# Mutational analysis of a minibinder against a PIN family toxin

The target was a putative toxin-antitoxin system toxin component of the PIN family, from Chloroflexota.

Target sequence: MMLRVVLDTNIYVSKVLIPSGLPAQAYRAWQDAQFELLTSPAILHELRNTLGYERIRRKYHITDGIVDELIGLLERHATVVVGTADVTGAIPADPSDEIVLACAVDGQADLIVSGDQHLLALASYHGIPIIPVRAFLARLALT

Starting binder sequence: MATYRFKIYSYSTNKPVEITADDDGNVRADSNLPVDAEVDDDHIFVFVDDGGWLAPYVIPRRKQ

All structures and binding outcomes below were predicted computationally, and none was measured in an experiment.

## The binder's loops and strand 5

The binder double mutation Y11→F/L54→F decreased predicted affinity relative to the starting design, the initial parent. In its loop, F11 lay against target G115, L120 and P132 but lacked the backbone hydrogen bond that Y11 made to target R134. F54, on strand 6, kept leucine's backbone bond to target S14 and its contacts with L17, I18 and Y60. The lost bond may have mattered, but the two mutations could not be separated.

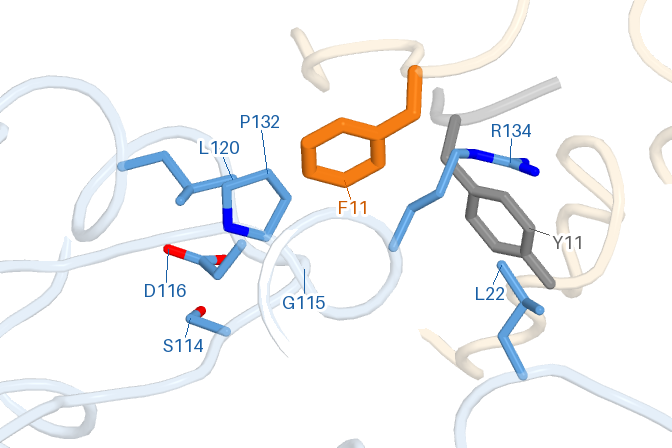
Binder Y11→F near target G115, L120, P132 and R134, with the old side chain in gray, the new one in orange and target residues in blue. The close-ups each come from a single predicted structure, whose polar contacts are dashed; only those that persist from model to model count as bonds in the text.

With H43→E/F45→Y on strand 5, predicted affinity decreased sharply, and no reliable binding mode emerged. In the parent, both residues touched target Y53, and F45 also met R55 and I56. A new charge or hydroxyl could be costly to bury there, although neither was tested alone.

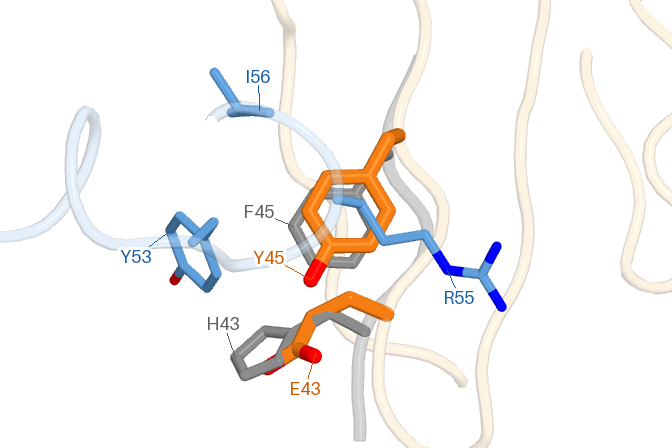
Binder H43→E/F45→Y beside target Y53, R55 and I56.

H43→F also decreased predicted affinity. Phenylalanine rested against target Y53 as histidine had, while binder E38 gained a salt bridge to target K59 and binder D40 reached target R55. These contacts did not explain the decline.

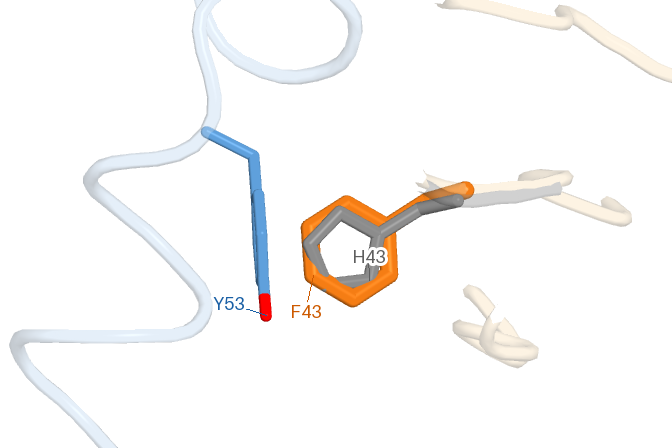
Binder H43→F next to target Y53.

Predicted affinity fell with the loop mutation W53→M. The tryptophan had spanned target N10, I11, P23, G115 and V133, whereas the mutant could not be docked with confidence. In this parent, the broad ring probably helped to seat the loop.

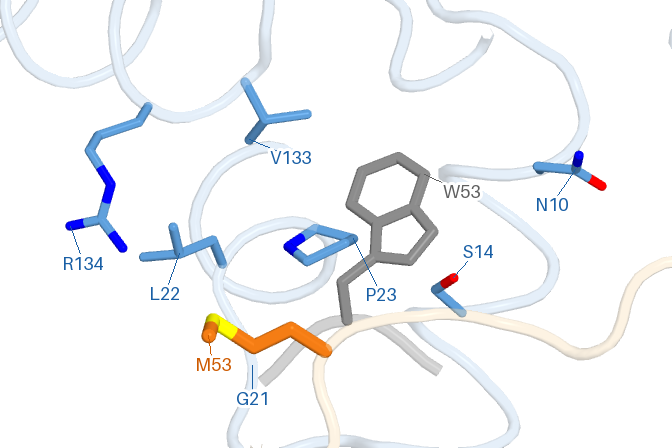
Binder W53→M among target N10, S14, L22, P23 and V133.

## Strand 6 and the preceding loop

L54→A left predicted affinity essentially unchanged and was not retained. Alanine kept the backbone bond to target S14 and the contacts with L17 and I18, losing only Y60. That contact appeared dispensable in this background.

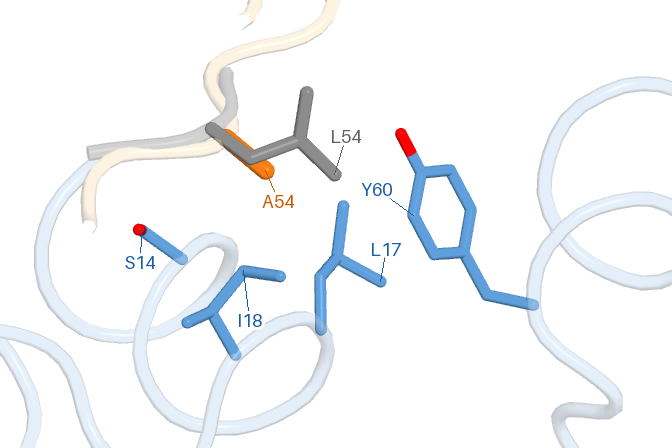
Binder L54→A facing target S14, L17, I18 and Y60.

V58→I increased predicted affinity, and this mutant became the parent. Both side chains lay against target Y53, and the extra carbon may have improved the nonpolar fit. Other contacts also shifted: binder Y11 replaced Y9 against target L120, and binder D36 moved against target K59, while binder H43 and P56 lost touch with target Y53 and L17, respectively.

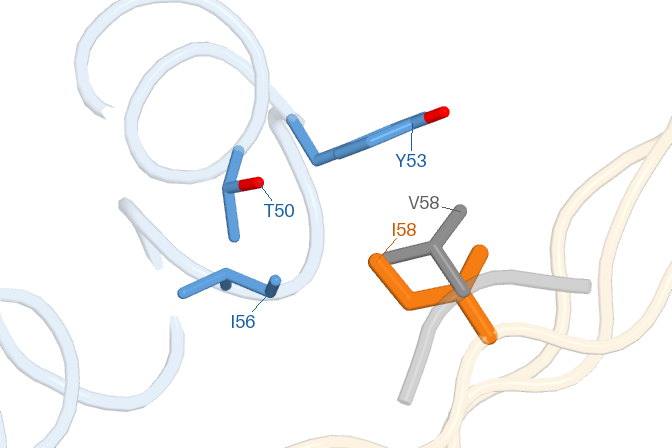
Binder V58→I near target T50, Y53 and I56.

L54→Y lowered predicted affinity. The backbone bond to target S14 and the contact with I18 survived, but those with L17 and Y60 did not, suggesting that the ring fitted this hydrophobic patch less well than leucine. Elsewhere, binder Y9 and P16 gained contacts with target L120 and Q117, while binder D36 and E38 lost packing against target K59 and R55.

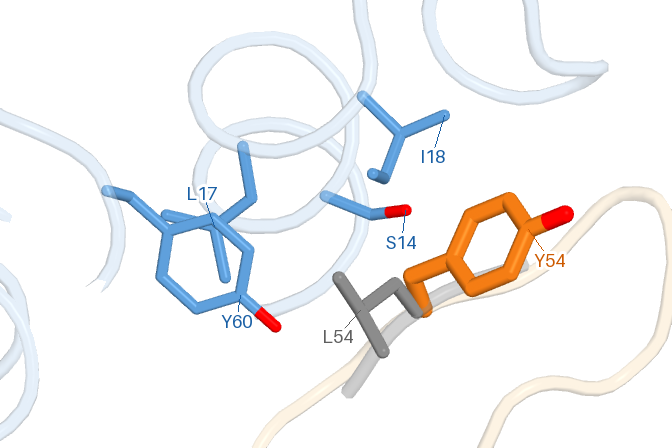
Binder L54→Y with target S14, L17, I18 and Y60.

A large decrease in predicted affinity followed I8→M/W53→Q, and the binder shifted on the target. Position 8, on strand 1, only grazed target Q117 with either residue. Q53 gave up the tryptophan's contacts, instead touching target G21 and L22 and hydrogen bonding to the L22 backbone. Loss of nonpolar surface at position 53 was a plausible cause, though an effect of M8 could not be excluded.

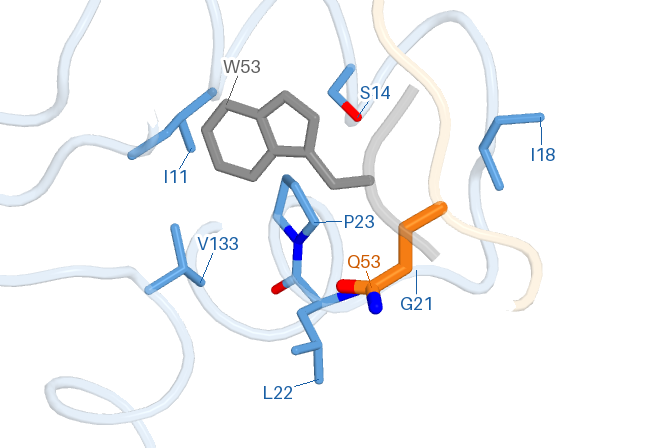
Binder W53→Q near target I11, G21, L22, P23 and V133.

## The polar margins and the central strand

Predicted affinity increased with Y11→E, which was carried into the next parent. Tyrosine had leaned on target L120, whereas glutamate lay along P132 and V133 and accepted hydrogen bonds from the backbone of V133 and R134. A carboxylate is well suited to exposed backbone NH groups, which probably accounted for the gain. Binder Y9 also engaged target Q117 and L120, and binder H43 returned to target Y53.

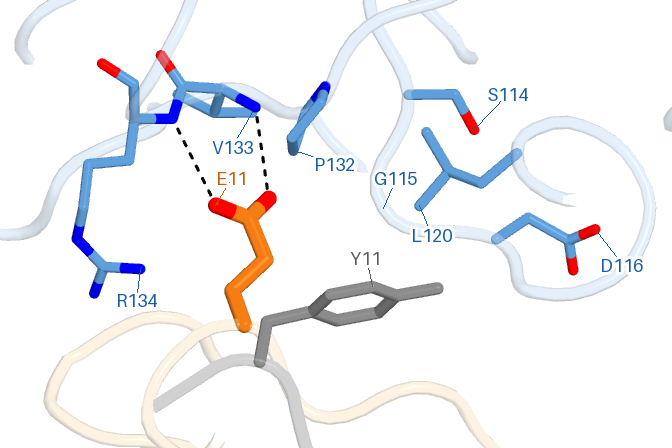
Binder Y11→E beside target L120, P132, V133 and R134.

On strand 4, D36→T decreased predicted affinity. Aspartate had formed a salt bridge with target K59, but neutral threonine made no lasting contact. Binder E38 and D40 also lost their packing against target R55. Together, these changes suggested that this basic stretch of target helix favored an acidic partner.

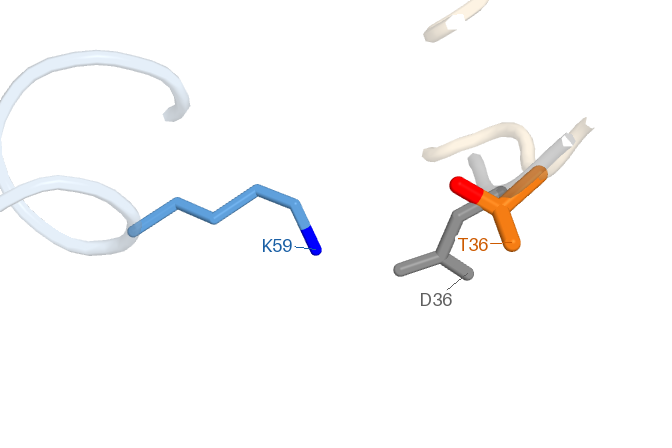
Binder D36→T opposite target K59.

L54→A, tested again in the parent carrying E11 and I58, decreased predicted affinity. As before, alanine held target S14, L17 and I18 but fell short of Y60. This time binder D40 also left target R55, and binder Y9 reached target P132. Tolerance of the shorter side chain therefore seemed to depend on the background.

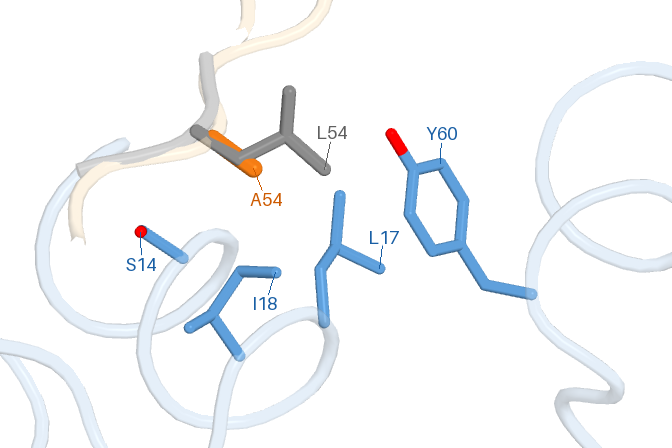
Binder L54→A alongside target S14, L17, I18 and Y60.

The I8→L/D40→Y mutant showed a steep decrease in predicted affinity and yielded no dependable complex. In the parent, I8 scarcely reached target Q117, and D40 lay in a loop against target R55. Either the loss of an acid beside that arginine or a disturbance of strand 1 could have contributed.

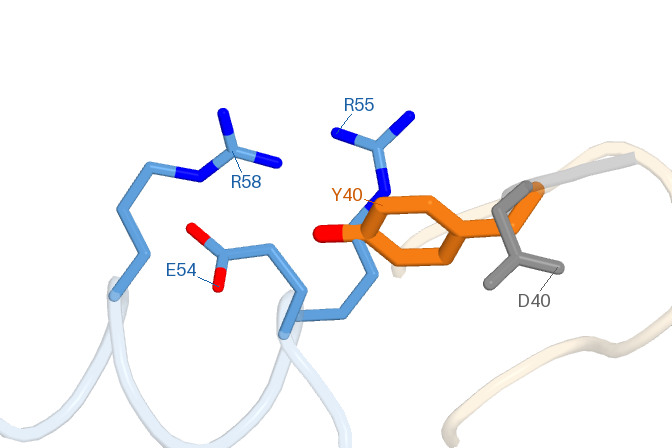
Binder D40→Y, laid onto the parent's pose, near target E54, R55 and R58.

## Contacts around target L22, Q117 and I56

G52→L/W53→M increased predicted affinity and became the parent. G52 had only skimmed the target, whereas L52 nestled against target L22 and formed a backbone-to-backbone hydrogen bond with it, a bond also present in the starting design. M53 kept the tryptophan's contacts with target I11, P23 and G115 and added N10 and S14. Binder Y9 and P16 also reached target P132 and Q117, while binder E11 and E38 lost packing against target P132 and R55. Because W53→M alone had lowered predicted affinity in an earlier parent, methionine may have needed the neighboring leucine, but neither mutation was isolated in this background.

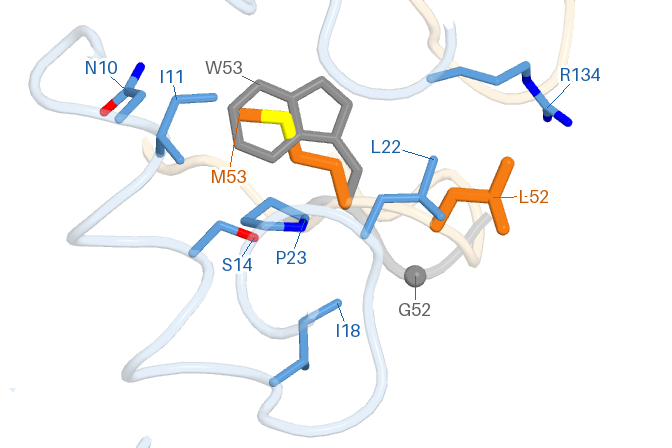
Binder G52→L/W53→M among target N10, I11, S14, L22 and P23.

K7→V had no appreciable effect on predicted affinity, so the parent was kept. Valine sat against target Q117, which lysine had only brushed. This contact on strand 1 apparently contributed little.

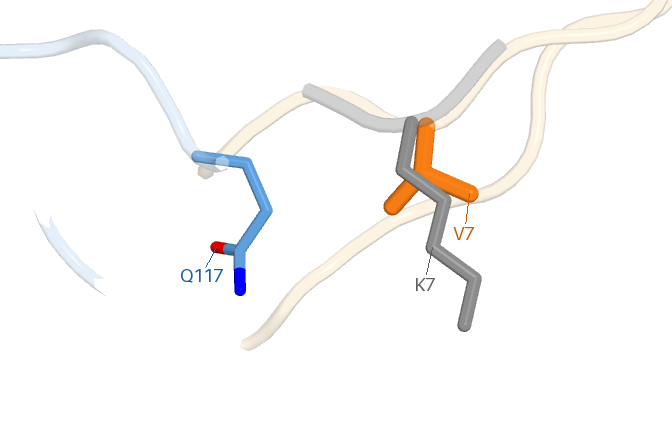
Binder K7→V next to target Q117.

Predicted affinity decreased with F47→L on strand 5. Leucine still touched target K59 and Y60 but no longer reached I56. Binder E38 lost its salt bridge to target K59, and binder V39 lost its backbone bond to target R55, although binder Y9 gained one to target G115. The aromatic ring probably filled the space along this helix better and steadied the neighboring contacts.

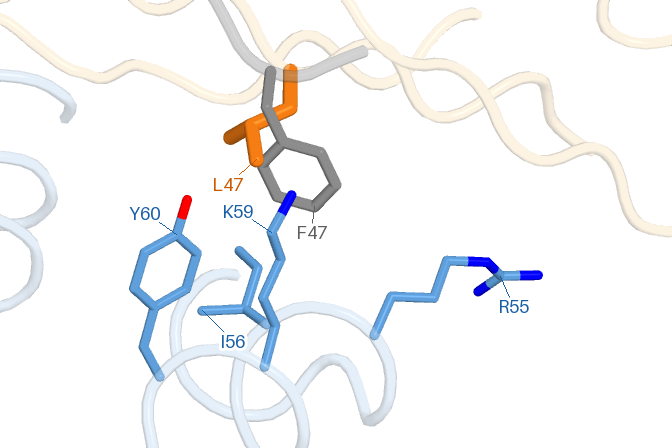
Binder F47→L against target R55, I56, K59 and Y60.

P16→A/I58→E produced a large decrease in predicted affinity. A16, on strand 2, touched target Q117 as proline had. In this parent I58 contacted both target Y53 and I56, whereas E58 kept only Y53, despite adding a hydrogen bond to it. Binder M53 also lost target I11. A charge in this nonpolar site was a likely liability, though removing the proline may have contributed.

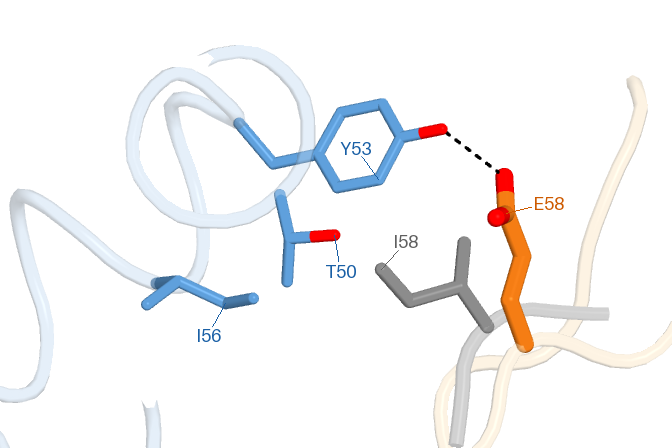
Binder I58→E near target T50, Y53 and I56.

L54→S decreased predicted affinity. Serine kept the backbone bond to target S14 and the contact with I18 but lost L17 and Y60, and binder E38 lost its salt bridge to target K59. The S14 bond had persisted with every residue tried here, so the differences probably arose from side-chain fit, with serine too small and polar to cover the patch.

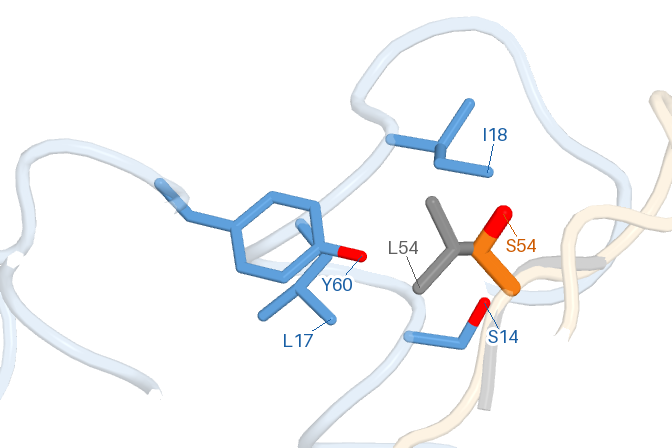
Binder L54→S facing target S14, L17, I18 and Y60.

With Y9→E/I58→P, predicted affinity decreased substantially. E9 retained target L120 and formed a backbone bond with G115, but lost the tyrosine's contacts with Q117 and P132. P58 touched target Y53 but not I56, and proline, which lacks a backbone NH, may also have distorted strand 6. Binder E38 lost its salt bridge to target R55, and binder M53 left target G115. The cost could not be assigned to either mutation alone.

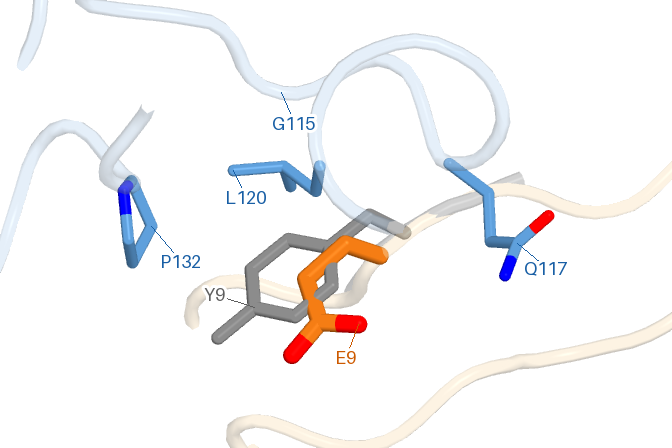
Binder Y9→E beside target G115, Q117, L120 and P132.

## The interface as a whole

The best design carried Y11→E/G52→L/W53→M/V58→I. Its predicted affinity was greatly increased over that of the starting design, and its interface was modelled with confidence.

Final binder sequence: MATYRFKIYSESTNKPVEITADDDGNVRADSNLPVDAEVDDDHIFVFVDDGLMLAPYIIPRRKQ

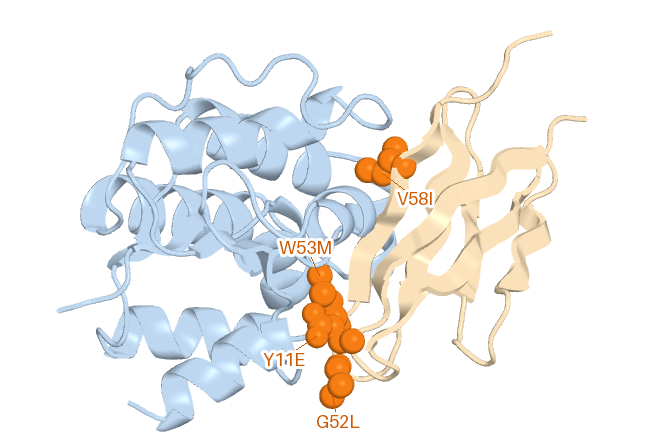
The final complex, with the target in pale blue, the binder in pale orange and side chains that differ from the start as orange spheres.

The predictions favored a hydrophobic center. On the binder's strand 6, L54 covered target L17, I18 and Y60 and bonded to S14 through its backbone, P56 met target V13, L17 and I56, and I58 met target Y53 and I56. On strand 5, H43, F45 and F47 lined the target surface from Y53 to Y60, with histidine preferred to phenylalanine at 43 and phenylalanine to leucine at 47. The binder loop did best with L52 and M53 together, facing target L22 and the surface around I11 and P23.

At the margins, the predictions favored acids: binder E11 at the backbone of target V133 and R134, and binder D36 and E38 opposite target K59 and R55. Binder Y9 covered target Q117, L120 and P132, while position 7 accepted either lysine or valine.

The predictions disfavored removing the acid at 36, placing tyrosine or serine at 54, and introducing M53 alone into the starting design. Alanine at 54 was at best neutral. Polar or charged replacements at 9, 43, 45, 53 and 58, proline at 58 and tyrosine at 40 all accompanied large predicted losses, but only in double mutants, so their individual costs remained uncertain.